Editing an antibody Fv against a flavin reductase

The target is a flavin reductase from Micromonosporaceae, possibly a single domain of it. Its site is mostly helical, with hydrophobic side chains next to charged ones.

Target sequence: MRREVPAMTGIADRVEHGPARPSWDCSSCGRAWPCDPAREQLAREHGRVDLAIVMWDHLEEAARDMPQAPASELFDRFLRWTD

Starting Fv: VH: QVQLQQSDAELVKPGASVKISCKASGYTFTDYFMHWAKQKPEQGLEWIGYIDPKDGDTKYNEKFKGKATLTADKSSSTAYMQLNSLTSEDSAVYFCKRGALTHWGQGTTLTVSS VL: DIQMTQSPASLSVSVGETVTITCRASENIVKMLAWYQQKQGKSPQLLVYAADKLMDGVPSRFSGSGSGTQYSLKINSLQSEDFGSYYCQHLSSPVKTFGGGTRLEIK

Predicted structure:
């Protein structure tokens, strides 16, 4: 994932919202990744189908890191919002 | 352009080992798991396992533990599957696949013949 | 491990007919299911992900449905290019089991 740039005069550049592993908290804001800013950026970078595929691969990484998380919770967290 | 180029067909004797390669291009190799599947003639697909190229972590279908060993070389963007102690039951087409859903290699045909 | 039971194993049908292929999982897979089409001599191609979402470019005569343990792929008004093999695969646990496949042949 690369960097992104919404320009606002006089405001510091936005920090990229990526997952910290193994917790999968956002490394910038601390909320569960994908946080709202991460979702917005991912949706800008990918078409709907490609986004779902990318997020599916992240779900697999997350399932490895969080083996106690139920599949339904990971589906909701990583995939439901891509529709 | 995502491409997965697999090594050429192999003809080997029972008891031998073989190493099938899958060279990835058109994307960042370490960003996706590499999956492997087996397909025997006129039969279905079997999932073998995956490797995370980032750190070499693997997960295997229990049926293939001890049969298959998955590795990845980040410097060449190439995933490998080694198959050991070959028998005629190992004769199949083997596919690599980027990630859980899409982008399959072209397949590598393995024939184990006495 | 989750077992996938796919039926029928083969089906002989004519162009224009409607076909339903089913997959049953041994436990709830929460719509984490994909359908693939494989034409002879080719690699499989993803048709449907997340049980009911079509890949771009897949004709609308294809539809996926299901939840829990029961899933289906339906092909309305079958076309000559639809003959081949179809596979489901669950993706809800680390081991990603395929169904046994369905060979769809022209009658």
């Amino acid at each position: 994932m690369r960097r992104e740039v919404p320009a606002m005069t006089g405001i510091a550049d936005r920090v990229e919202h990526g997952p910290a592993r193994p917790s999968w908290d956002c490394s910038s804001c601390g909320r569960a990744w994908p946080c709202d800013p991460a979702r917005e950026q991912l949706a800008r970078e990918h078409g709907r189908v490609d986004l779902a595929i990318v997020m599916w691969d992240h779900l697999e990484e997350a399932a490895r890191d969080m083996p106690q998380a139920p599949a339904s919770e990971l589906f909701d967290r990583f995939l439901r919002w891509t529709d | 352009q995502v491409q997965l180029q697999q090594s050429d067909a192999e003809l080997v004797k029972p008891g031998a080992s073989v190493k099938i390669s899958c060279k990835a291009s058109g994307y960042t190799f370490t960003d996706y798991f590499m999956h492997w599947a087996k397909q025997k003639p006129e039969q279905g697909l079997e999932w073998i396992g995956y490797i995370d190229p980032k750190d070499g972590d693997t997960k295997y279908n229990e049926k293939f533990k001890g049969k298959a060993t998955l590795t990845a070389d980040k410097s060449s963007s190439t995933a490998y599957m080694q198959l050991n102690s070959l028998t005629s039951e190992d004769s199949a087409v083997y596919f690599c696949k980027r990630g859980a859903l899409t982008h399959w290699g072209q397949g590598t045909t393995l024939t184990v013949s006495s | 491990d989750i077992q996938m039971t796919q039926s029928p194993a083969s089906l002989s049908v004519s162009v224009g007919e409607t076909v339903t292929i089913t997959c049953r999982a041994s436990e709830n897979i929460v719509k984490m299911l994909a359908w693939y089409q494989q034409k002879q001599g080719k690699s499989p191609q993803l048709l449907v992900y997340a049980a009911d979402k079509l890949m771009d470019g897949v004709p609308s005569r294809f539809s996926g449905s299901g939840s829990g343990t029961q899933y289906s792929l339906k092909i309305n008004s079958l076309q000559s290019e639809d003959f081949g093999s179809y596979y489901c695969q669950h993706l809800s646990s680390p081991v990603k089991t395929f169904g046994g496949g369905t060979r769809l042949e022209i009658k």

HC and LC mark the binder's heavy and light chains, each numbered sequentially rather than by an antibody scheme. All structures and binding outcomes here are computed predictions, not measurements. Each design is made from the reference, the best design so far, which begins as the starting Fv.

Design 1. The edits are LC Leu91Gly and LC Lys96Arg, both in CDR-L3. The leucine rests against target Trp56, and the lysine forms a salt bridge with target Glu60. The variant is predicted to be a far weaker binder than the reference and is dropped. No reliable pose emerges. Glycine plausibly leaves a cavity beside the tryptophan, though the edits are not tested separately.

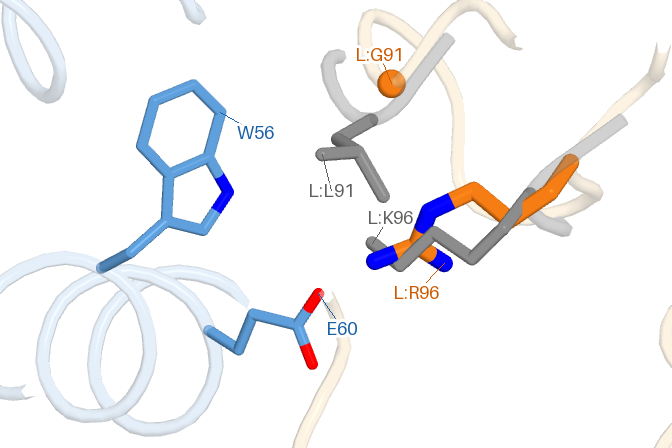
LC Leu91Gly and LC Lys96Arg overlaid on the reference pose, with old side chains gray, new ones orange, and target Trp56 and Glu60 blue. Dashes in these pictures mark polar contacts in a single prediction; the description keeps to bonds found in a majority of the models.

Design 2. HC Ala100Tyr in CDR-H3 accompanies LC Tyr49Gln in the framework. The alanine touches target Glu60, and its backbone hydrogen-bonds to target Asp57. LC Tyr49 hydrogen-bonds to target Arg48 and covers target Val49 and Ala52. The modelled grip loosens sharply, so the reference stays. The new contacts cannot be read with confidence; crowding at HC 100 or lost aromatic packing at LC 49 could be responsible.

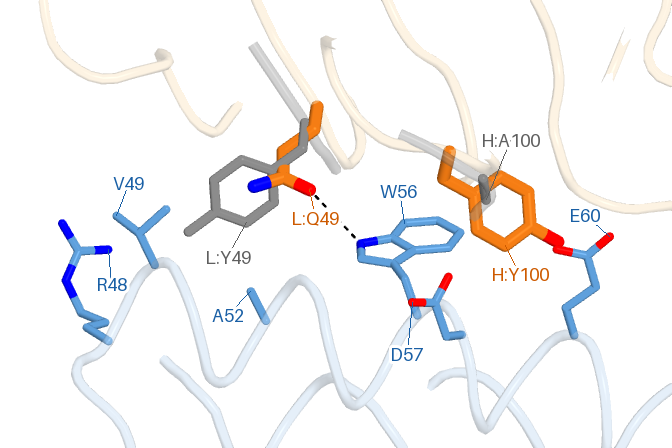
HC Ala100Tyr and LC Tyr49Gln with target Arg48, Val49, Ala52, Trp56, Asp57 and Glu60.

Design 3. HC His35Leu replaces a CDR-H1 histidine that hydrogen-bonds to target Glu60, and LC Val30Tyr replaces a CDR-L1 valine lying against target Ala71 and Ser72. This binder is expected to engage far less tightly than the reference and is set aside. Its placement is uncertain. Leucine cannot hydrogen-bond to the carboxylate, and tyrosine may be too large for the valine's space.

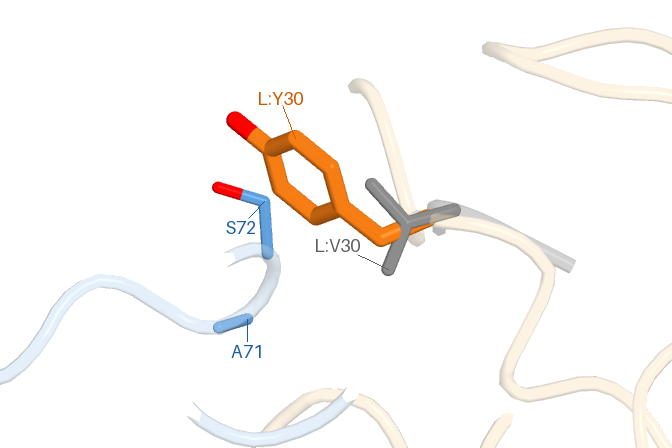
LC Val30Tyr with target Ala71 and Ser72.

Design 4. HC Gly99Tyr is paired with LC Val30Leu. The CDR-H3 glycine grazes target Asp57, while the valine meets target Ala71 and Ser72. The pair greatly weakens predicted binding and is not kept. There is no dependable complex to inspect, but both edits add bulk, and losing glycine may also strain the loop.

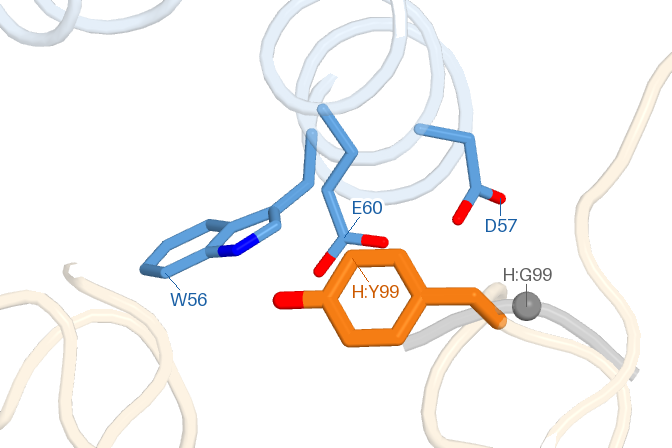
HC Gly99Tyr overlaid on the reference pose, with target Trp56, Asp57 and Glu60.

Design 5. HC Leu101Val and HC Thr102Arg alter neighbours in CDR-H3. The leucine contacts target Ile53 and Trp56, and the threonine just reaches that isoleucine. The variant is computed to be neither clearly stronger nor weaker, so the reference stands. Valine keeps the leucine's partners, while arginine leans on target Ile53 and forms a salt bridge with target Asp50. LC Tyr49 gains contact with target Ile53 and Trp56, but LC Lys96 loses its bridge to target Glu60. Gains and losses may cancel.

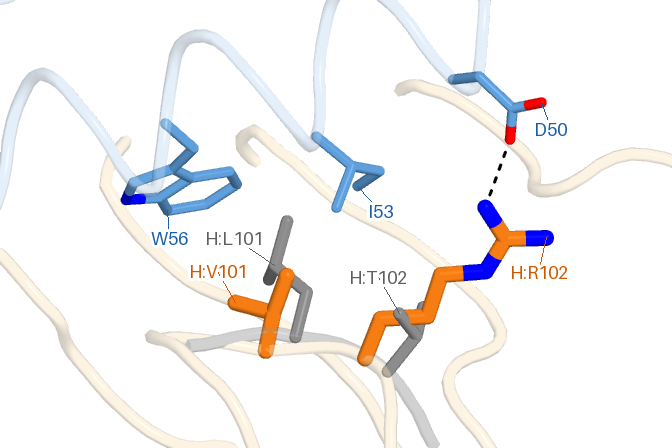
HC Leu101Val and HC Thr102Arg with target Asp50, Ile53 and Trp56.

Design 6. The edits are HC Asp31Gln in CDR-H1 and LC Ser92Thr in CDR-L3, where the old residues skim target Glu61 and Ala71, respectively. The predicted grip is about the same, and neither edit is kept. Both new residues make the same faint contacts, probably too peripheral to matter.

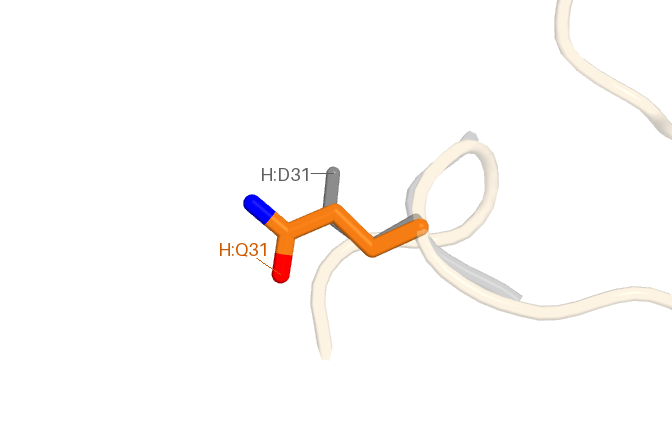
HC Asp31Gln, with no target residue near enough to draw.

Design 7. LC Asp56Asn changes a CDR-L2 aspartate that sits against target Val49. This binder is predicted to engage more tightly and becomes the reference. Asparagine keeps that contact, while HC Asp52 stops packing against target Arg64. The contacts do not explain the gain, though a neutral amide may cost less than a carboxylate to strip of water beside a hydrophobic side chain.

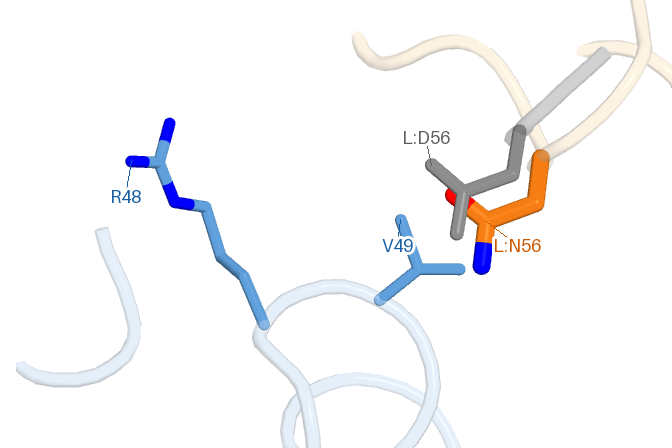
LC Asp56Asn with target Arg48 and Val49.

Design 8. HC Asp55Glu lengthens a CDR-H2 residue salt-bridged to target Arg64, and HC Gly99Leu enlarges the glycine near target Asp57. Together they severely weaken modelled binding and are discarded. No trustworthy pose results. Both designs with a large residue at HC 99 fare badly, suggesting a need for glycine's size or flexibility, although each carries another edit.

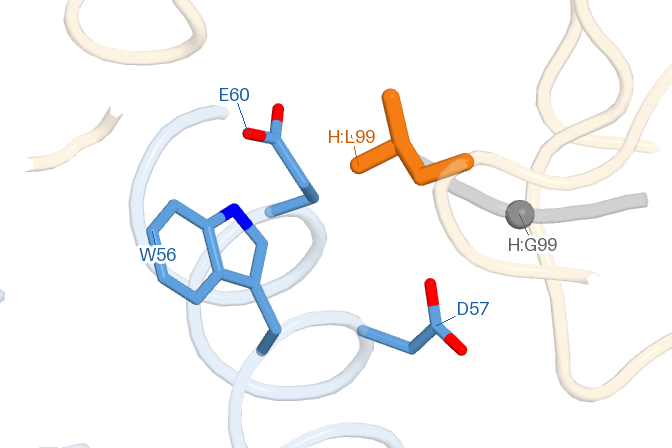
HC Gly99Leu overlaid on the reference pose, with target Trp56, Asp57 and Glu60.

Design 9. HC Asp31Leu comes with LC Met32Lys. The aspartate brushes target Met1 and Glu61, and the CDR-L1 methionine nestles among target Trp56, Leu59 and Phe75. The variant is expected to be much the weaker binder, leaving the reference in place. Its binding geometry is unresolved. Burying lysine's charge in a hydrophobic patch seems the likelier cause, but that edit is not isolated.

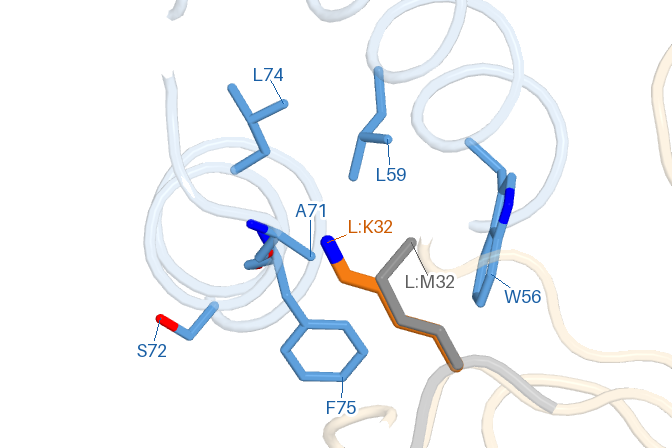
LC Met32Lys overlaid on the reference pose, with target residues including Trp56, Leu59 and Phe75.

Design 10. HC Asp31Glu extends the aspartate that lightly touches target Met1 and Glu61. The computed grip neither tightens nor loosens appreciably, and the reference is unchanged. Glutamate retains only a glancing contact with target Glu61, again suggesting that this position contributes little.

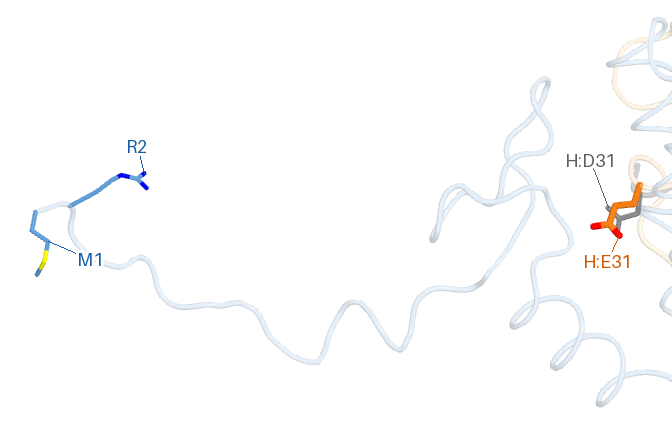
HC Asp31Glu with target Met1 and Arg2.

Design 11. LC Val95Thr joins LC Lys96Arg in CDR-L3. The valine has no lasting target contact, and the lysine pairs with target Glu60. This binder is modelled to engage more tightly, so both edits enter the reference. Threonine also lacks a consistent partner, whereas arginine keeps the salt bridge and packs against the glutamate. The HC Ala100 backbone gains a hydrogen bond to target Glu60 too. Arginine's broad guanidinium group may hold that carboxylate better, though threonine could contribute indirectly. The result points toward LC Leu91Gly as the problem in design 1.

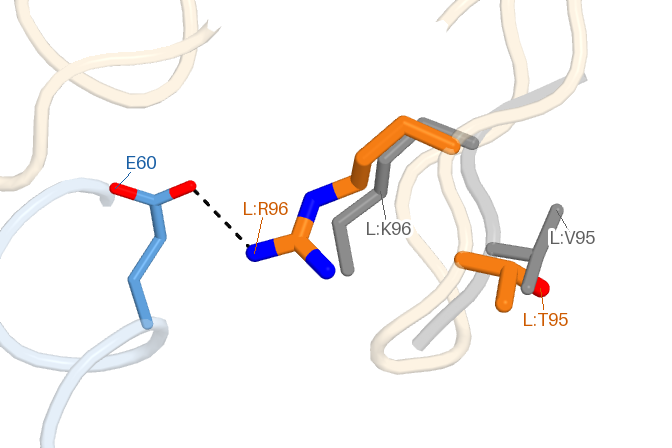
LC Val95Thr and LC Lys96Arg with target Glu60.

Design 12. HC Ala100Tyr is combined with LC Met55Phe. The alanine now contacts target Trp56 and Glu60, with backbone hydrogen bonds to target Asp57 and Glu60. The CDR-L2 methionine lies across target Val49 and Ile53. The edits greatly weaken predicted binding and are dropped. The Fv cannot be placed reliably. As in design 2, tyrosine may overfill the alanine's space, although rigid phenylalanine could also fit poorly.

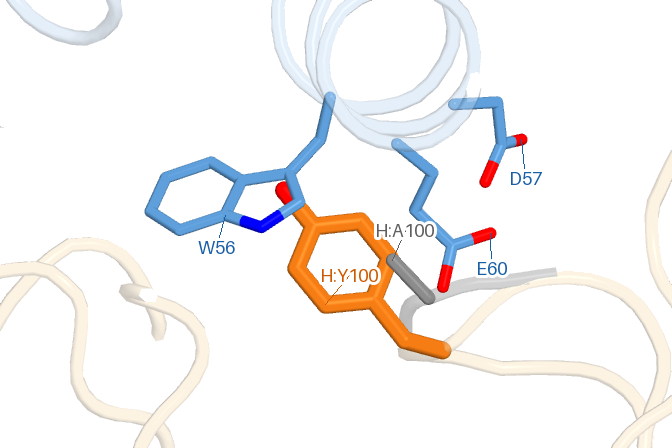
HC Ala100Tyr overlaid on the reference pose, with target Trp56, Asp57 and Glu60.

Design 13. LC Tyr49Lys replaces the framework ring covering target Val49 and Ala52. The variant is computed to be a far weaker binder, and the reference holds. No convincing pose remains, but the loss belongs to this edit alone. A flexible, charged chain probably cannot replace a flat ring on this nonpolar surface, which also fits the glutamine in design 2.

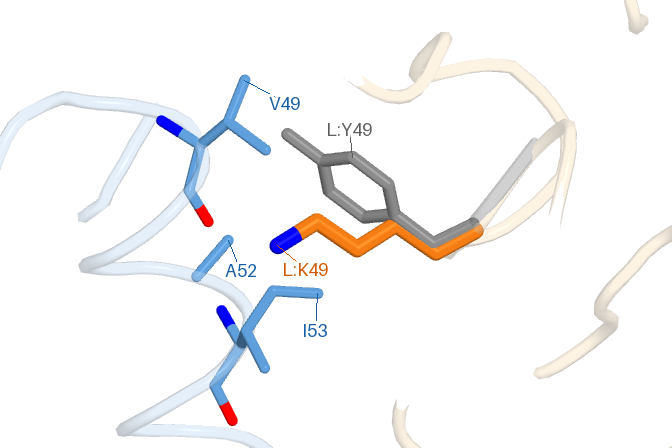
LC Tyr49Lys overlaid on the reference pose, with target Val49, Ala52 and Ile53.

Design 14. HC Asp55Tyr replaces the aspartate paired with target Arg64. The predicted grip loosens greatly, and the edit is rejected. Tyrosine only grazes target Arg21 and Arg64, and the HC Ala100 backbone loses its bond to target Glu60. HC Lys54 is no longer near the like charge of target Arg21, but that relief apparently cannot repay the lost salt bridge.

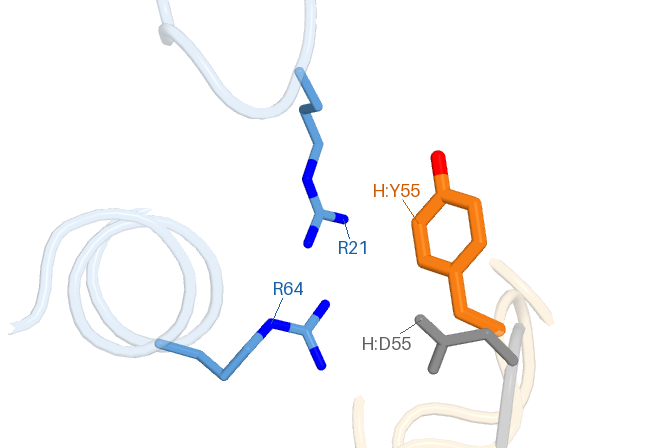
HC Asp55Tyr with target Arg21 and Arg64.

Design 15. The edits are LC Lys31Asn in CDR-L1 and LC Leu54Gly in CDR-L2. The lysine has marginal contact with target Trp56 and Phe75, as does the leucine with target Val49. This binder is expected to engage more tightly and becomes the reference. Asparagine settles against target Phe75, while glycine stays at the fringe of target Val49. A shorter, neutral residue at LC 31 may suit the aromatic patch, though glycine could also help by relaxing its loop.

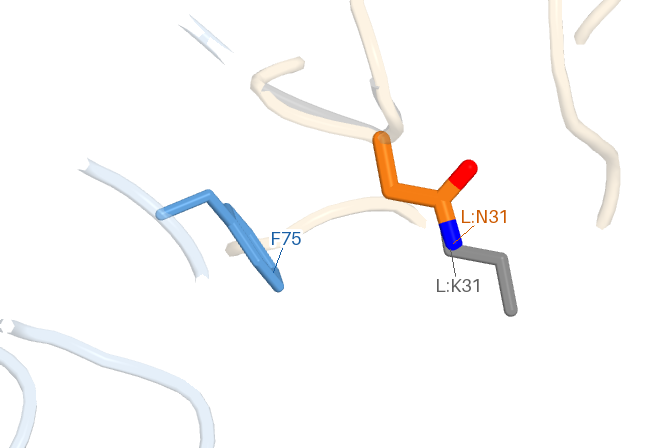
LC Lys31Asn with target Phe75.

Design 15 is the best overall, carrying Lys31Asn, Leu54Gly, Asp56Asn, Val95Thr and Lys96Arg, all on LC. Its predicted binding is far better than that of the starting Fv, with moderate confidence in the modelled interface.

Final Fv: VH: QVQLQQSDAELVKPGASVKISCKASGYTFTDYFMHWAKQKPEQGLEWIGYIDPKDGDTKYNEKFKGKATLTADKSSSTAYMQLNSLTSEDSAVYFCKRGALTHWGQGTTLTVSS VL: DIQMTQSPASLSVSVGETVTITCRASENIVNMLAWYQQKQGKSPQLLVYAADKGMNGVPSRFSGSGSGTQYSLKINSLQSEDFGSYYCQHLSSPTRTFGGGTRLEIK

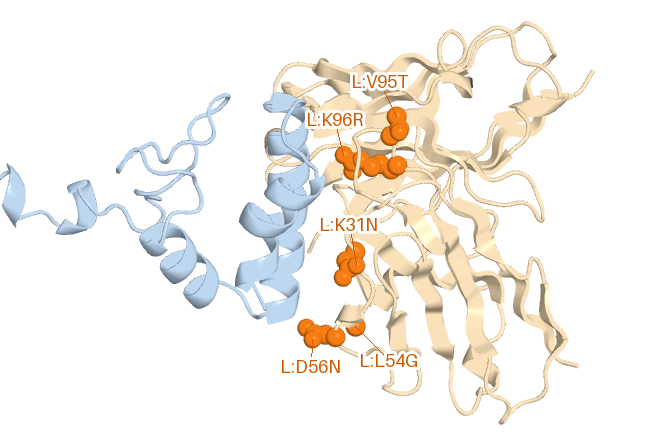
The final complex, with the target pale blue, the binder pale orange, and side chains that differ from the start as orange spheres.

The predictions favor nonpolar cover for the target's hydrophobic face: LC Met32, LC Leu91 and HC Leu101 around target Trp56, and LC Tyr49 and LC Met55 over target Val49. At the edges they favor neutral asparagine at LC 56 and, less certainly, LC 31. The target's charges call for complementary partners: HC His35, LC Arg96 and the HC Ala100 backbone for target Glu60, and HC Asp52, Asp55 and Asp57 for target Arg64. The clearest things to avoid are lysine at LC 49 and tyrosine at HC 55. Paired edits also argue, more tentatively, against bulk at HC 99, HC 100 or LC 30, charge at LC 32, and removing the side chain at LC 91.